The target was a flavodoxin-like domain-containing protein from Atribacterota, possibly represented here by a single domain.

Target sequence: MRVAFVYLGKDKALQQSTRYMINAFEKSGHTVKAIEIEDVSSPINLRPYDVIFIGASVVSAFGGKISPEVVNFLKGVAGMEGKKTVAYVRPSLFGTDKALRRLMANMESSGAFVTDFQAIKSDRDAQLLLERQLKKG

Starting minibinder sequence: MSAFEKFRELFEEIKKLKGKDKKAVLRQLERLHRLFRNAALDLAEKIEKDKGKGKKKEEDEKKLQELKIILSDFFDEMQKVKEQ

Backbone model:
Amino acid sequence: MRVAFVYLGKDKALQQSTRYMINAFEKSGHTVKAIEIEDVSSPINLRPYDVIFIGASVVSAFGGKISPEVVNFLKGVAGMEGKKTVAYVRPSLFGTDKALRRLMANMESSGAFVTDFQAIKSDRDAQLLLERQLKKG
Amino acid sequence: MSAFEKFRELFEEIKKLKGKDKKAVLRQLERLHRLFRNAALDLAEKIEKDKGKGKKKEEDEKKLQELKIILSDFFDEMQKVKEQ
């Protein structure tokens, strides 16, 4: 598969979890593109990828607000219509469930199907997501 | 009848449909996928609240993992129908 991971690179915990998952996909024989949102200077087209992982940070202690950079990226991105996508977040103290709902809603507004989601606070959480996504079936 | 059984009924019916009727059933299948996604989110929220109260139900965590697998399988099945 051709896999894209789109995430906020300035959140180092999110970056580390993303790199962990990228390494696992590459070891399984997949082609992976890492896209840090800060490096996107013009609209990109994600059409070539078979599955797109979108990673966001929770930016509020309550209420589950997500990084505005991720929201703005999703408003301008091309190639999301009908796309298989996966949502993940670096959790906050409270409101992680609301943050996942917000991220997934923004992904769906771009036309994507969100087929999995995961709050990732440790490698164990990433392993659970990978176990679902790397199995045959 | 569970939503799972409803999805399978619609999936079997769509095989008998043509053109625009097929697209109408695909939209219903997409709505069911979103309902399953919301159910998975609701269960995830319940699990987090239970942990905050010192309660842990491995049964609920297992159900959540199964729901997430089902969400991916629903997408794969819908893609097969679209490609016919």

All structures and binding effects described here were inferred by computation, not observed in experiments.

## Design 1: positions 30, 37, 41 and 64

The starting binder served as the template for four changes: E to M at position 30, R to H at 37, L to V at 41 and L to M at 64. In the binder's second helix, E30 lay against target F113, R37 touched M104 and formed a salt bridge with E108, and L41 rested on R101, M104 and F117. Binder L64, in the third helix, only grazed F117.

The design came out far behind in the prediction and was discarded. It could not be placed reliably on the target. Shortening the side chains at 37 and 41 may have weakened the contact around target M104, but no single change could be blamed.

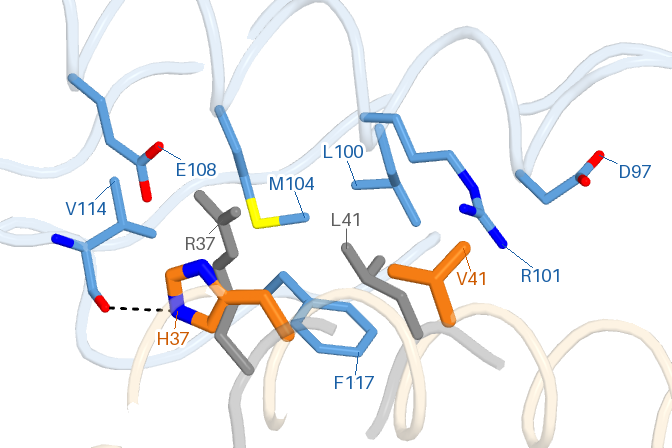
L to V at position 41 and R to H at 37 near target R101, M104, E108 and F117, with old side chains in gray, new ones in orange and target residues in blue. The close-ups each come from a single predicted structure, whose polar contacts are dashed; the text counts only contacts that most of the models share.

## Design 2: position 41

The binder was changed from L to F at position 41, where the leucine had met target R101, M104 and F117.

This design outperformed the template in silico and replaced it. F41 kept those contacts and also reached target D97 and L100, while binder H33 and A44 gained contacts with T115 and F117, respectively. The larger ring probably filled this mostly nonpolar patch more completely than leucine had.

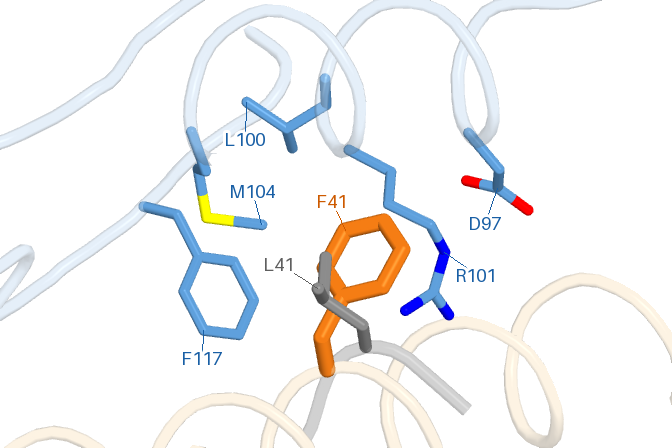
L to F at position 41, with target D97, L100, R101, M104 and F117.

## Design 3: position 41

A change from F to Y at position 41 added a hydroxyl to the ring that lay among target D97, L100, R101, M104 and F117.

The change was predicted to be strongly deleterious, and F41 was retained. Y41 hydrogen-bonded to target E108 and still touched M104 and F117, but lost D97, L100 and R101. Binder R37 also left M104, and E45 left D97. A buried hydroxyl needs a polar partner, and finding one apparently drew the ring out of its favorable position.

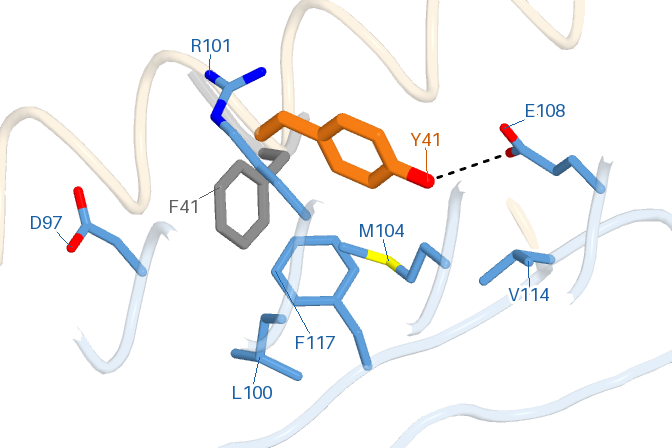
F to Y at position 41, with target D97, L100, R101, M104, E108 and F117.

## Design 4: positions 37, 41, 45 and 68

This design combined R to Y at position 37, F to L at 41, E to H at 45 and K to I at 68. Binder R37 and E45 had formed salt bridges with target E108 and R101, respectively, on either side of F41 and its patch around M104. K68, in the third helix, had touched target D116, F117 and R132 and hydrogen-bonded to Q118 and the F117 backbone.

The combination underperformed badly in silico, gave no dependable binding mode and was dropped. Returning to leucine presumably surrendered the earlier gain at 41, but the contribution of the other changes could not be separated.

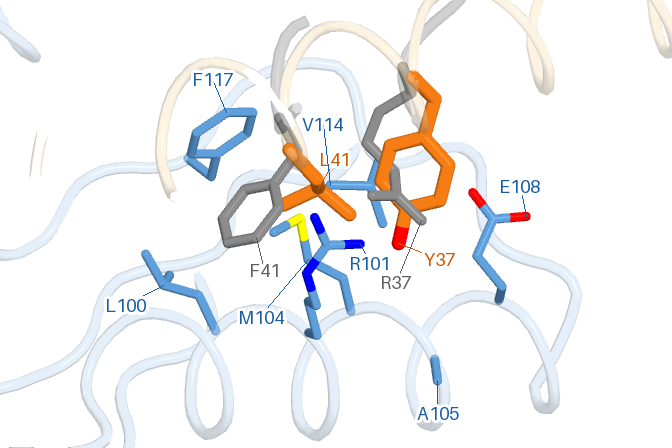
F to L at position 41 and R to Y at 37, with target L100, R101, M104, E108 and F117.

## Design 5: position 40

In the second helix, the binder was changed from A to I at position 40. The alanine's methyl group had touched target F117.

The change was predicted to improve binding, and the design became the template. I40 contacted the same residue, and its larger hydrocarbon side chain probably covered more of the aromatic ring. The gain came despite the loss of the hydrogen bond between binder K68 and target Q118.

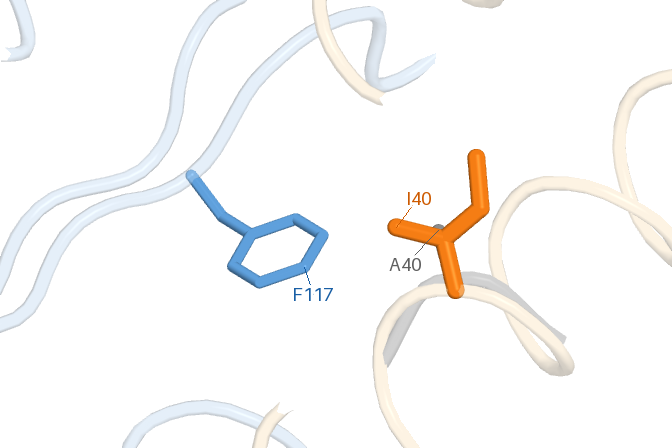
A to I at position 40, beside target F117.

## Design 6: positions 37, 73, 78 and 80

The changes were R to N at position 37, D to K at 73, M to K at 78 and K to E at 80. Binder R37 had contacted target M104 and V114 and paired with E108, while M78 lay against F113. In the third helix with M78, D73 only brushed target K136, and K80 had no lasting partner.

The design fell far behind in the prediction, leaving the template in place. No trustworthy complex emerged. Putting polar N37 and charged K78 beside nonpolar target residues was a plausible cause, although neither was tested alone.

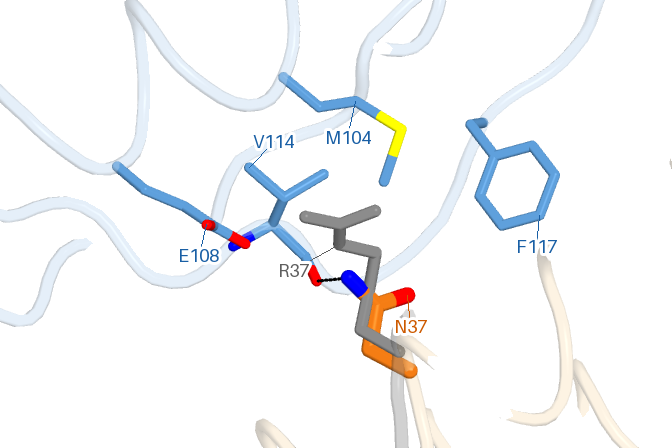
R to N at position 37, with target M104, E108, V114 and F117.

## Design 7: position 40

A change from I to E at position 40 replaced the hydrocarbon side chain resting on target F117 with an acidic one.

It was predicted to impair binding severely, so I40 stayed. The binder no longer adopted a well-defined position on the target. A carboxylate pressed against F117 would have to shed water with little compensation. The order of isoleucine, then alanine, then glutamate suggested that this site rewarded nonpolar bulk.

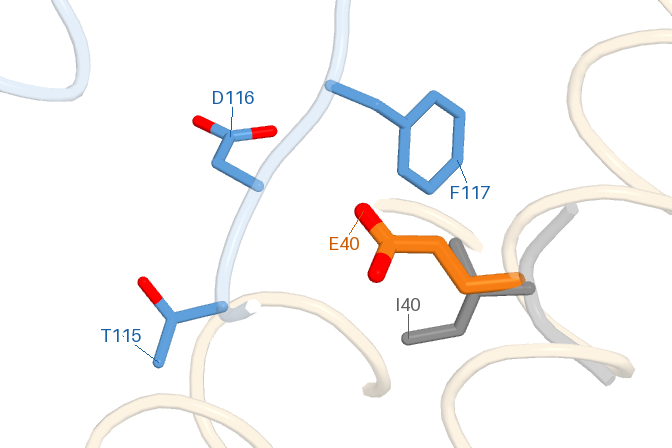
I to E at position 40, with target T115, D116 and F117.

## Design 8: positions 30, 37, 45 and 75

The binder received E to R at position 30, R to M at 37, E to L at 45 and F to N at 75. E30 had touched target F113, and R37 and E45 had supplied salt bridges to E108 and R101. F75, in the third helix, had spread across target K83, K84, F113 and T115.

This design underperformed by a wide margin in silico and was not kept. Its placement was too uncertain for new contacts to be assigned. Removing a broad aromatic contact along with both salt bridges may have cost too much at once.

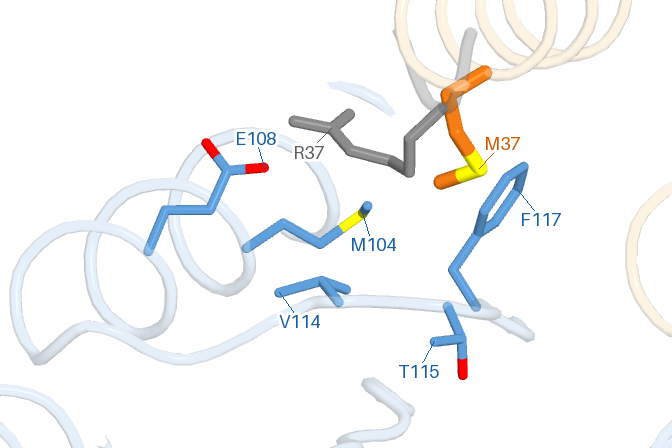
R to M at position 37, with target M104, E108, V114, T115 and F117.

## Design 9: position 75

Here the only change was F to Q at position 75, whose ring had contacted target K83, K84, F113 and T115.

The design came out behind in the prediction, and F75 was retained. Q75 touched target K84 and T115 and hydrogen-bonded to K84, but did not reach K83 or F113. Binder R34 lost its contacts with A112 and F113, and A44 left F117. New hydrogen bonds from binder R37 and Q65 to the target backbone apparently did not make up for the lost nonpolar packing.

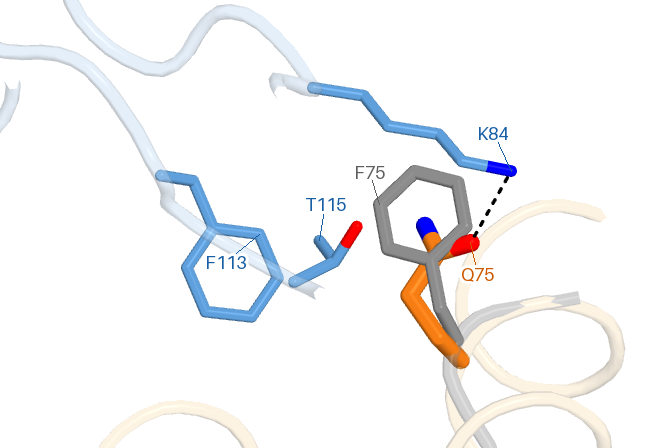
F to Q at position 75, with target K84, F113 and T115 and the old binder superimposed on the new pose.

## Design 10: position 45

The second helix was changed from E to P at position 45. The glutamate had formed a salt bridge with target R101 while lying against the similarly charged D97.

The change was predicted to be highly deleterious and was rejected. P45 still touched D97 but could not pair with R101. Binder R37 exchanged its contact with V114 for one with F117, and A44 lost F117. Because proline lacks a backbone amide hydrogen, distortion of the helix may have mattered as much as the missing charge.

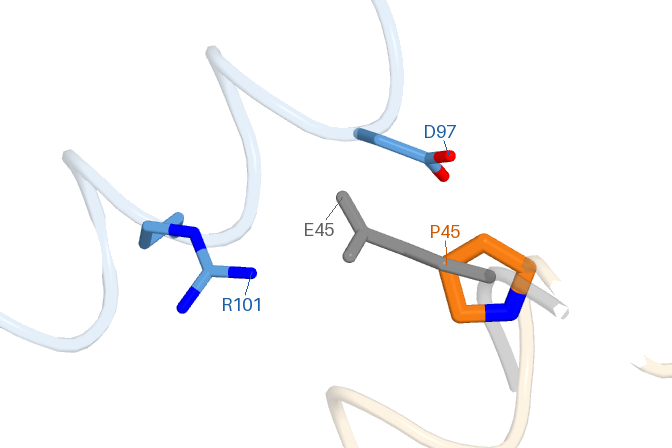
E to P at position 45, with target D97 and R101.

## Design 11: position 68

The third helix was changed from K to W at position 68. The lysine had hydrogen-bonded to the backbone of target F117 and lain against both F117 and the positively charged R132.

The design came out far behind in the prediction, and the template was unchanged. No reliable arrangement of the complex was obtained. The rigid indole may have been too bulky for a space occupied by a slender, flexible chain.

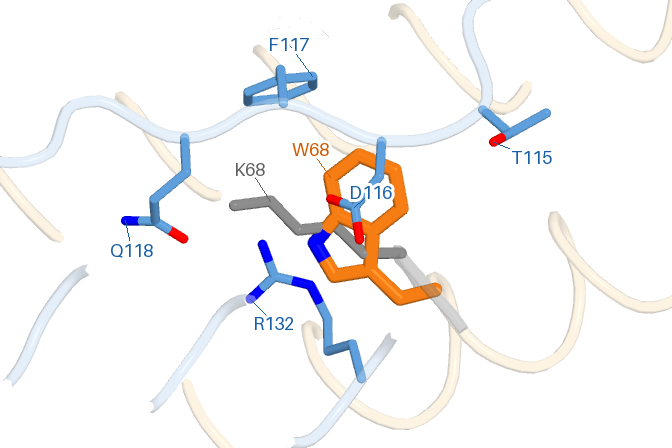
K to W at position 68, with target T115, D116, F117, Q118 and R132.

## Design 12: positions 10, 44, 48 and 50

This design combined L to K at position 10, A to S at 44, E to N at 48 and D to M at 50. In the second helix, binder A44 had touched target F117 and E48 had only skimmed K121. Neither L10, in the first helix, nor D50, in a loop, had a persistent target contact.

Together the changes were predicted to be beneficial, and all four entered the template. S44 remained against F117, N48 formed a hydrogen bond with target D97, and K10 and M50 stayed clear of the target. Replacing an acid with a neutral hydrogen-bond donor near D97 offered a reasonable explanation, but the effect of N48 was not isolated.

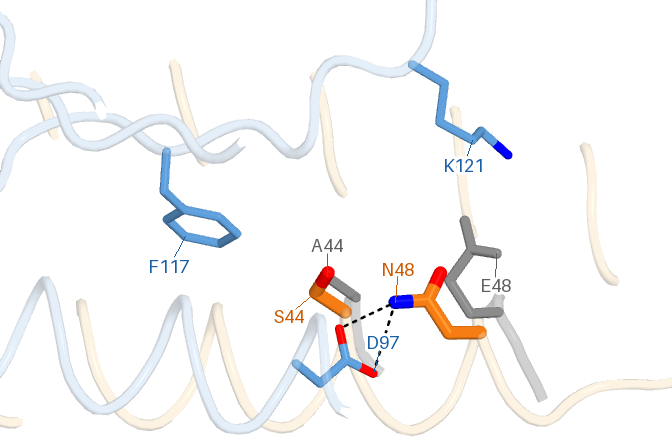
A to S at position 44 and E to N at 48, with target D97, F117 and K121.

## Design 13: position 76

A change from D to H at position 76 altered the third-helix residue that had formed a salt bridge with target K84.

It was predicted to be neutral and was not carried forward. H76 hydrogen-bonded to K84, while binder S72 switched its hydrogen bond from K84 to the T115 backbone. These polar contacts seemed able to rearrange at little cost.

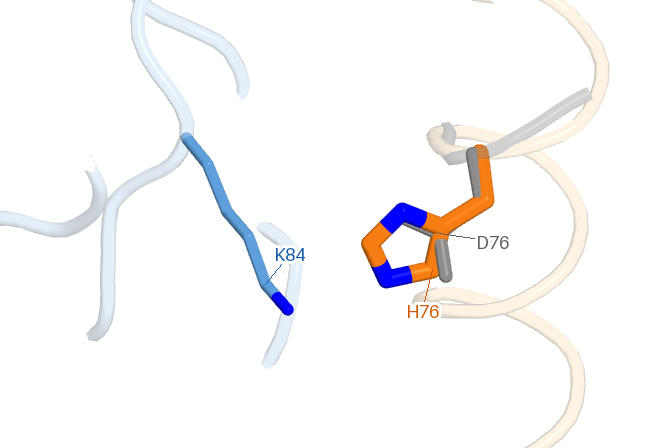
D to H at position 76, beside target K84.

## Design 14: position 68

The change from K to W at position 68 was made again, now in the template from design 12. Here the lysine had touched target D116, F117 and R132 and hydrogen-bonded to the F117 backbone.

The design underperformed markedly in silico, and K68 stayed. This time a complex could be interpreted: W68 touched target T115, D116, F117 and R132 but made no backbone hydrogen bond. Binder I69 lost its packing against R132 as Q65 gained it. The indole may have crowded the site, so that touching more of the target did not mean fitting it better.

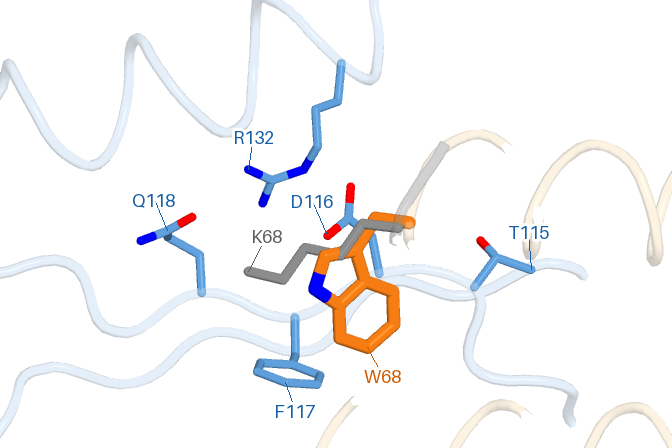
K to W at position 68, with target T115, D116, F117, Q118 and R132.

## Design 15: position 42

A change from D to K at position 42 reversed the charge of a second-helix residue that had paired with target R101.

The design came out about level in the prediction, and D42 was kept. K42 had no stable contact with the target. The salt bridge thus appeared dispensable, perhaps because the flexible lysine could turn toward solvent while binder E45 remained available to R101.

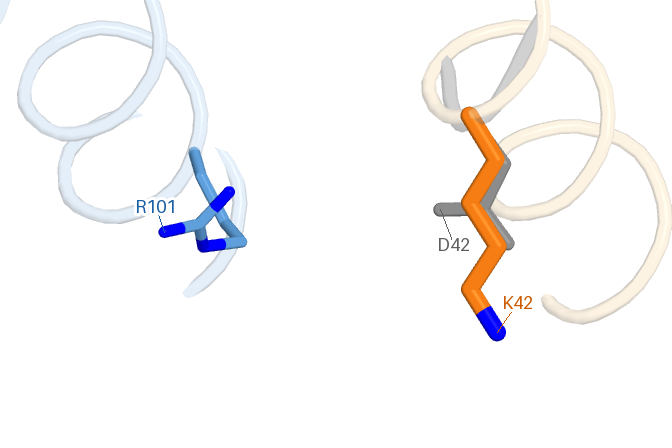
D to K at position 42, beside target R101.

## Design 16: position 37

The binder was changed from R to L at position 37. The arginine had touched target M104 and V114 and paired with E108, but also lay near the like charge of R101.

The change was predicted to leave binding much the same and was not adopted. L37 rested on V114 and F117, and binder R34 lost its hydrogen bond to the A112 backbone. Nonpolar contact and relief from repulsion may have offset the lost salt bridge. Losing that bridge was therefore unlikely, on its own, to explain the earlier combinations that altered R37.

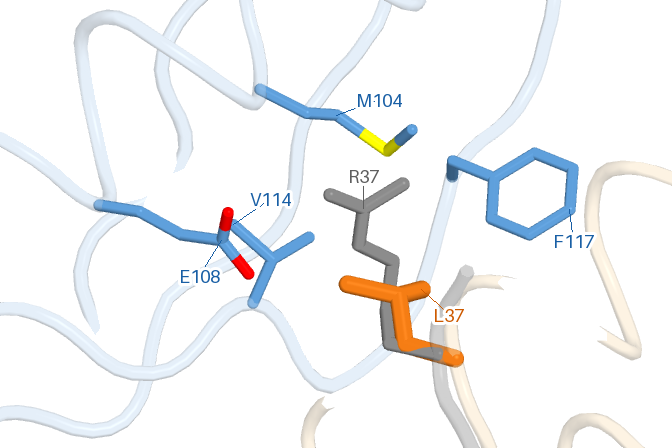
R to L at position 37, with target M104, E108, V114 and F117.

## Design 17: positions 30, 41, 45 and 71

The changes were E to L at position 30, F to W at 41, E to K at 45 and L to M at 71. Binder E30 had touched target F113, and L71 had touched T115. F41 had occupied the patch formed by D97, L100, R101, M104 and F117, and E45 had paired with R101.

The combination was predicted to impair binding greatly and was set aside. L30, W41 and M71 kept their predecessors' partners, but K45 lost the salt bridge and scarcely reached D97. Binder R34 lost A112 and F113, and R37 lost V114, although H33 gained a hydrogen bond to the V114 backbone. An oversized ring at 41 or a positive charge near R101 could have been responsible, but the contacts did not distinguish between them.

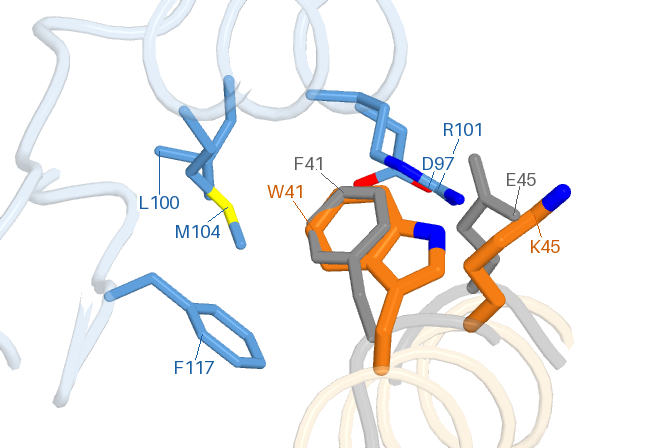
F to W at position 41 and E to K at 45, with target D97, L100, R101, M104 and F117.

## Design 18: position 68

A change from K to L at position 68 replaced the side chain that had touched target D116, F117 and R132 and hydrogen-bonded to the F117 backbone.

It was predicted to be neutral, and the template was retained. L68 lay against F117 and R132 without the hydrogen bond, and binder Q65 gained packing against R132. Removing a positive charge beside R132 may have balanced the loss. Since leucine also lacked the bond, tryptophan's predicted penalty more likely reflected its size and shape.

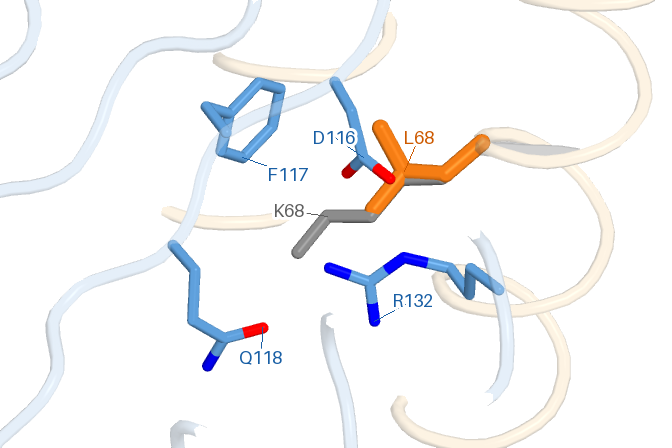
K to L at position 68, with target D116, F117, Q118 and R132.

## The resulting binder

Design 12 was the best overall, and it came out far ahead of the starting binder in the prediction, with a confidently modelled interface. It carried L to F at position 41 and A to I at 40, together with L to K at 10, A to S at 44, E to N at 48 and D to M at 50.

Final sequence: MSAFEKFREKFEEIKKLKGKDKKAVLRQLERLHRLFRNAIFDLSEKINKMKGKGKKKEEDEKKLQELKIILSDFFDEMQKVKEQ

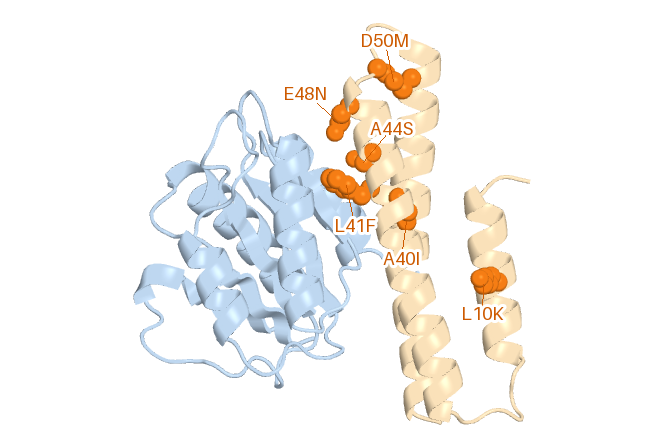
The final complex, with the target in pale blue, the binder in pale orange and side chains that differ from the start as orange spheres.

The predictions favored nonpolar side chains of well-matched size along the binder's second and third helices. The clearest preferences were for phenylalanine at 41, against target L100, M104 and F117, isoleucine at 40, against F117, and phenylalanine at 75, against K83, K84, F113 and T115. Position 68 accepted lysine or leucine beside target F117 and R132, and position 37 accepted arginine or leucine beside V114.

The modelled polar contacts were more forgiving, since the salt bridges from binder positions 37, 42 and 76 could each be given up individually. Glutamate at 45, facing target R101, was never replaced without a predicted loss, although its charge was not tested cleanly. Asparagine at 48, facing D97, was favored only as part of a group. The predictions argued against an acid at 40, a hydroxyl on the ring at 41, proline at 45, tryptophan at 68 and a polar amide in place of the ring at 75.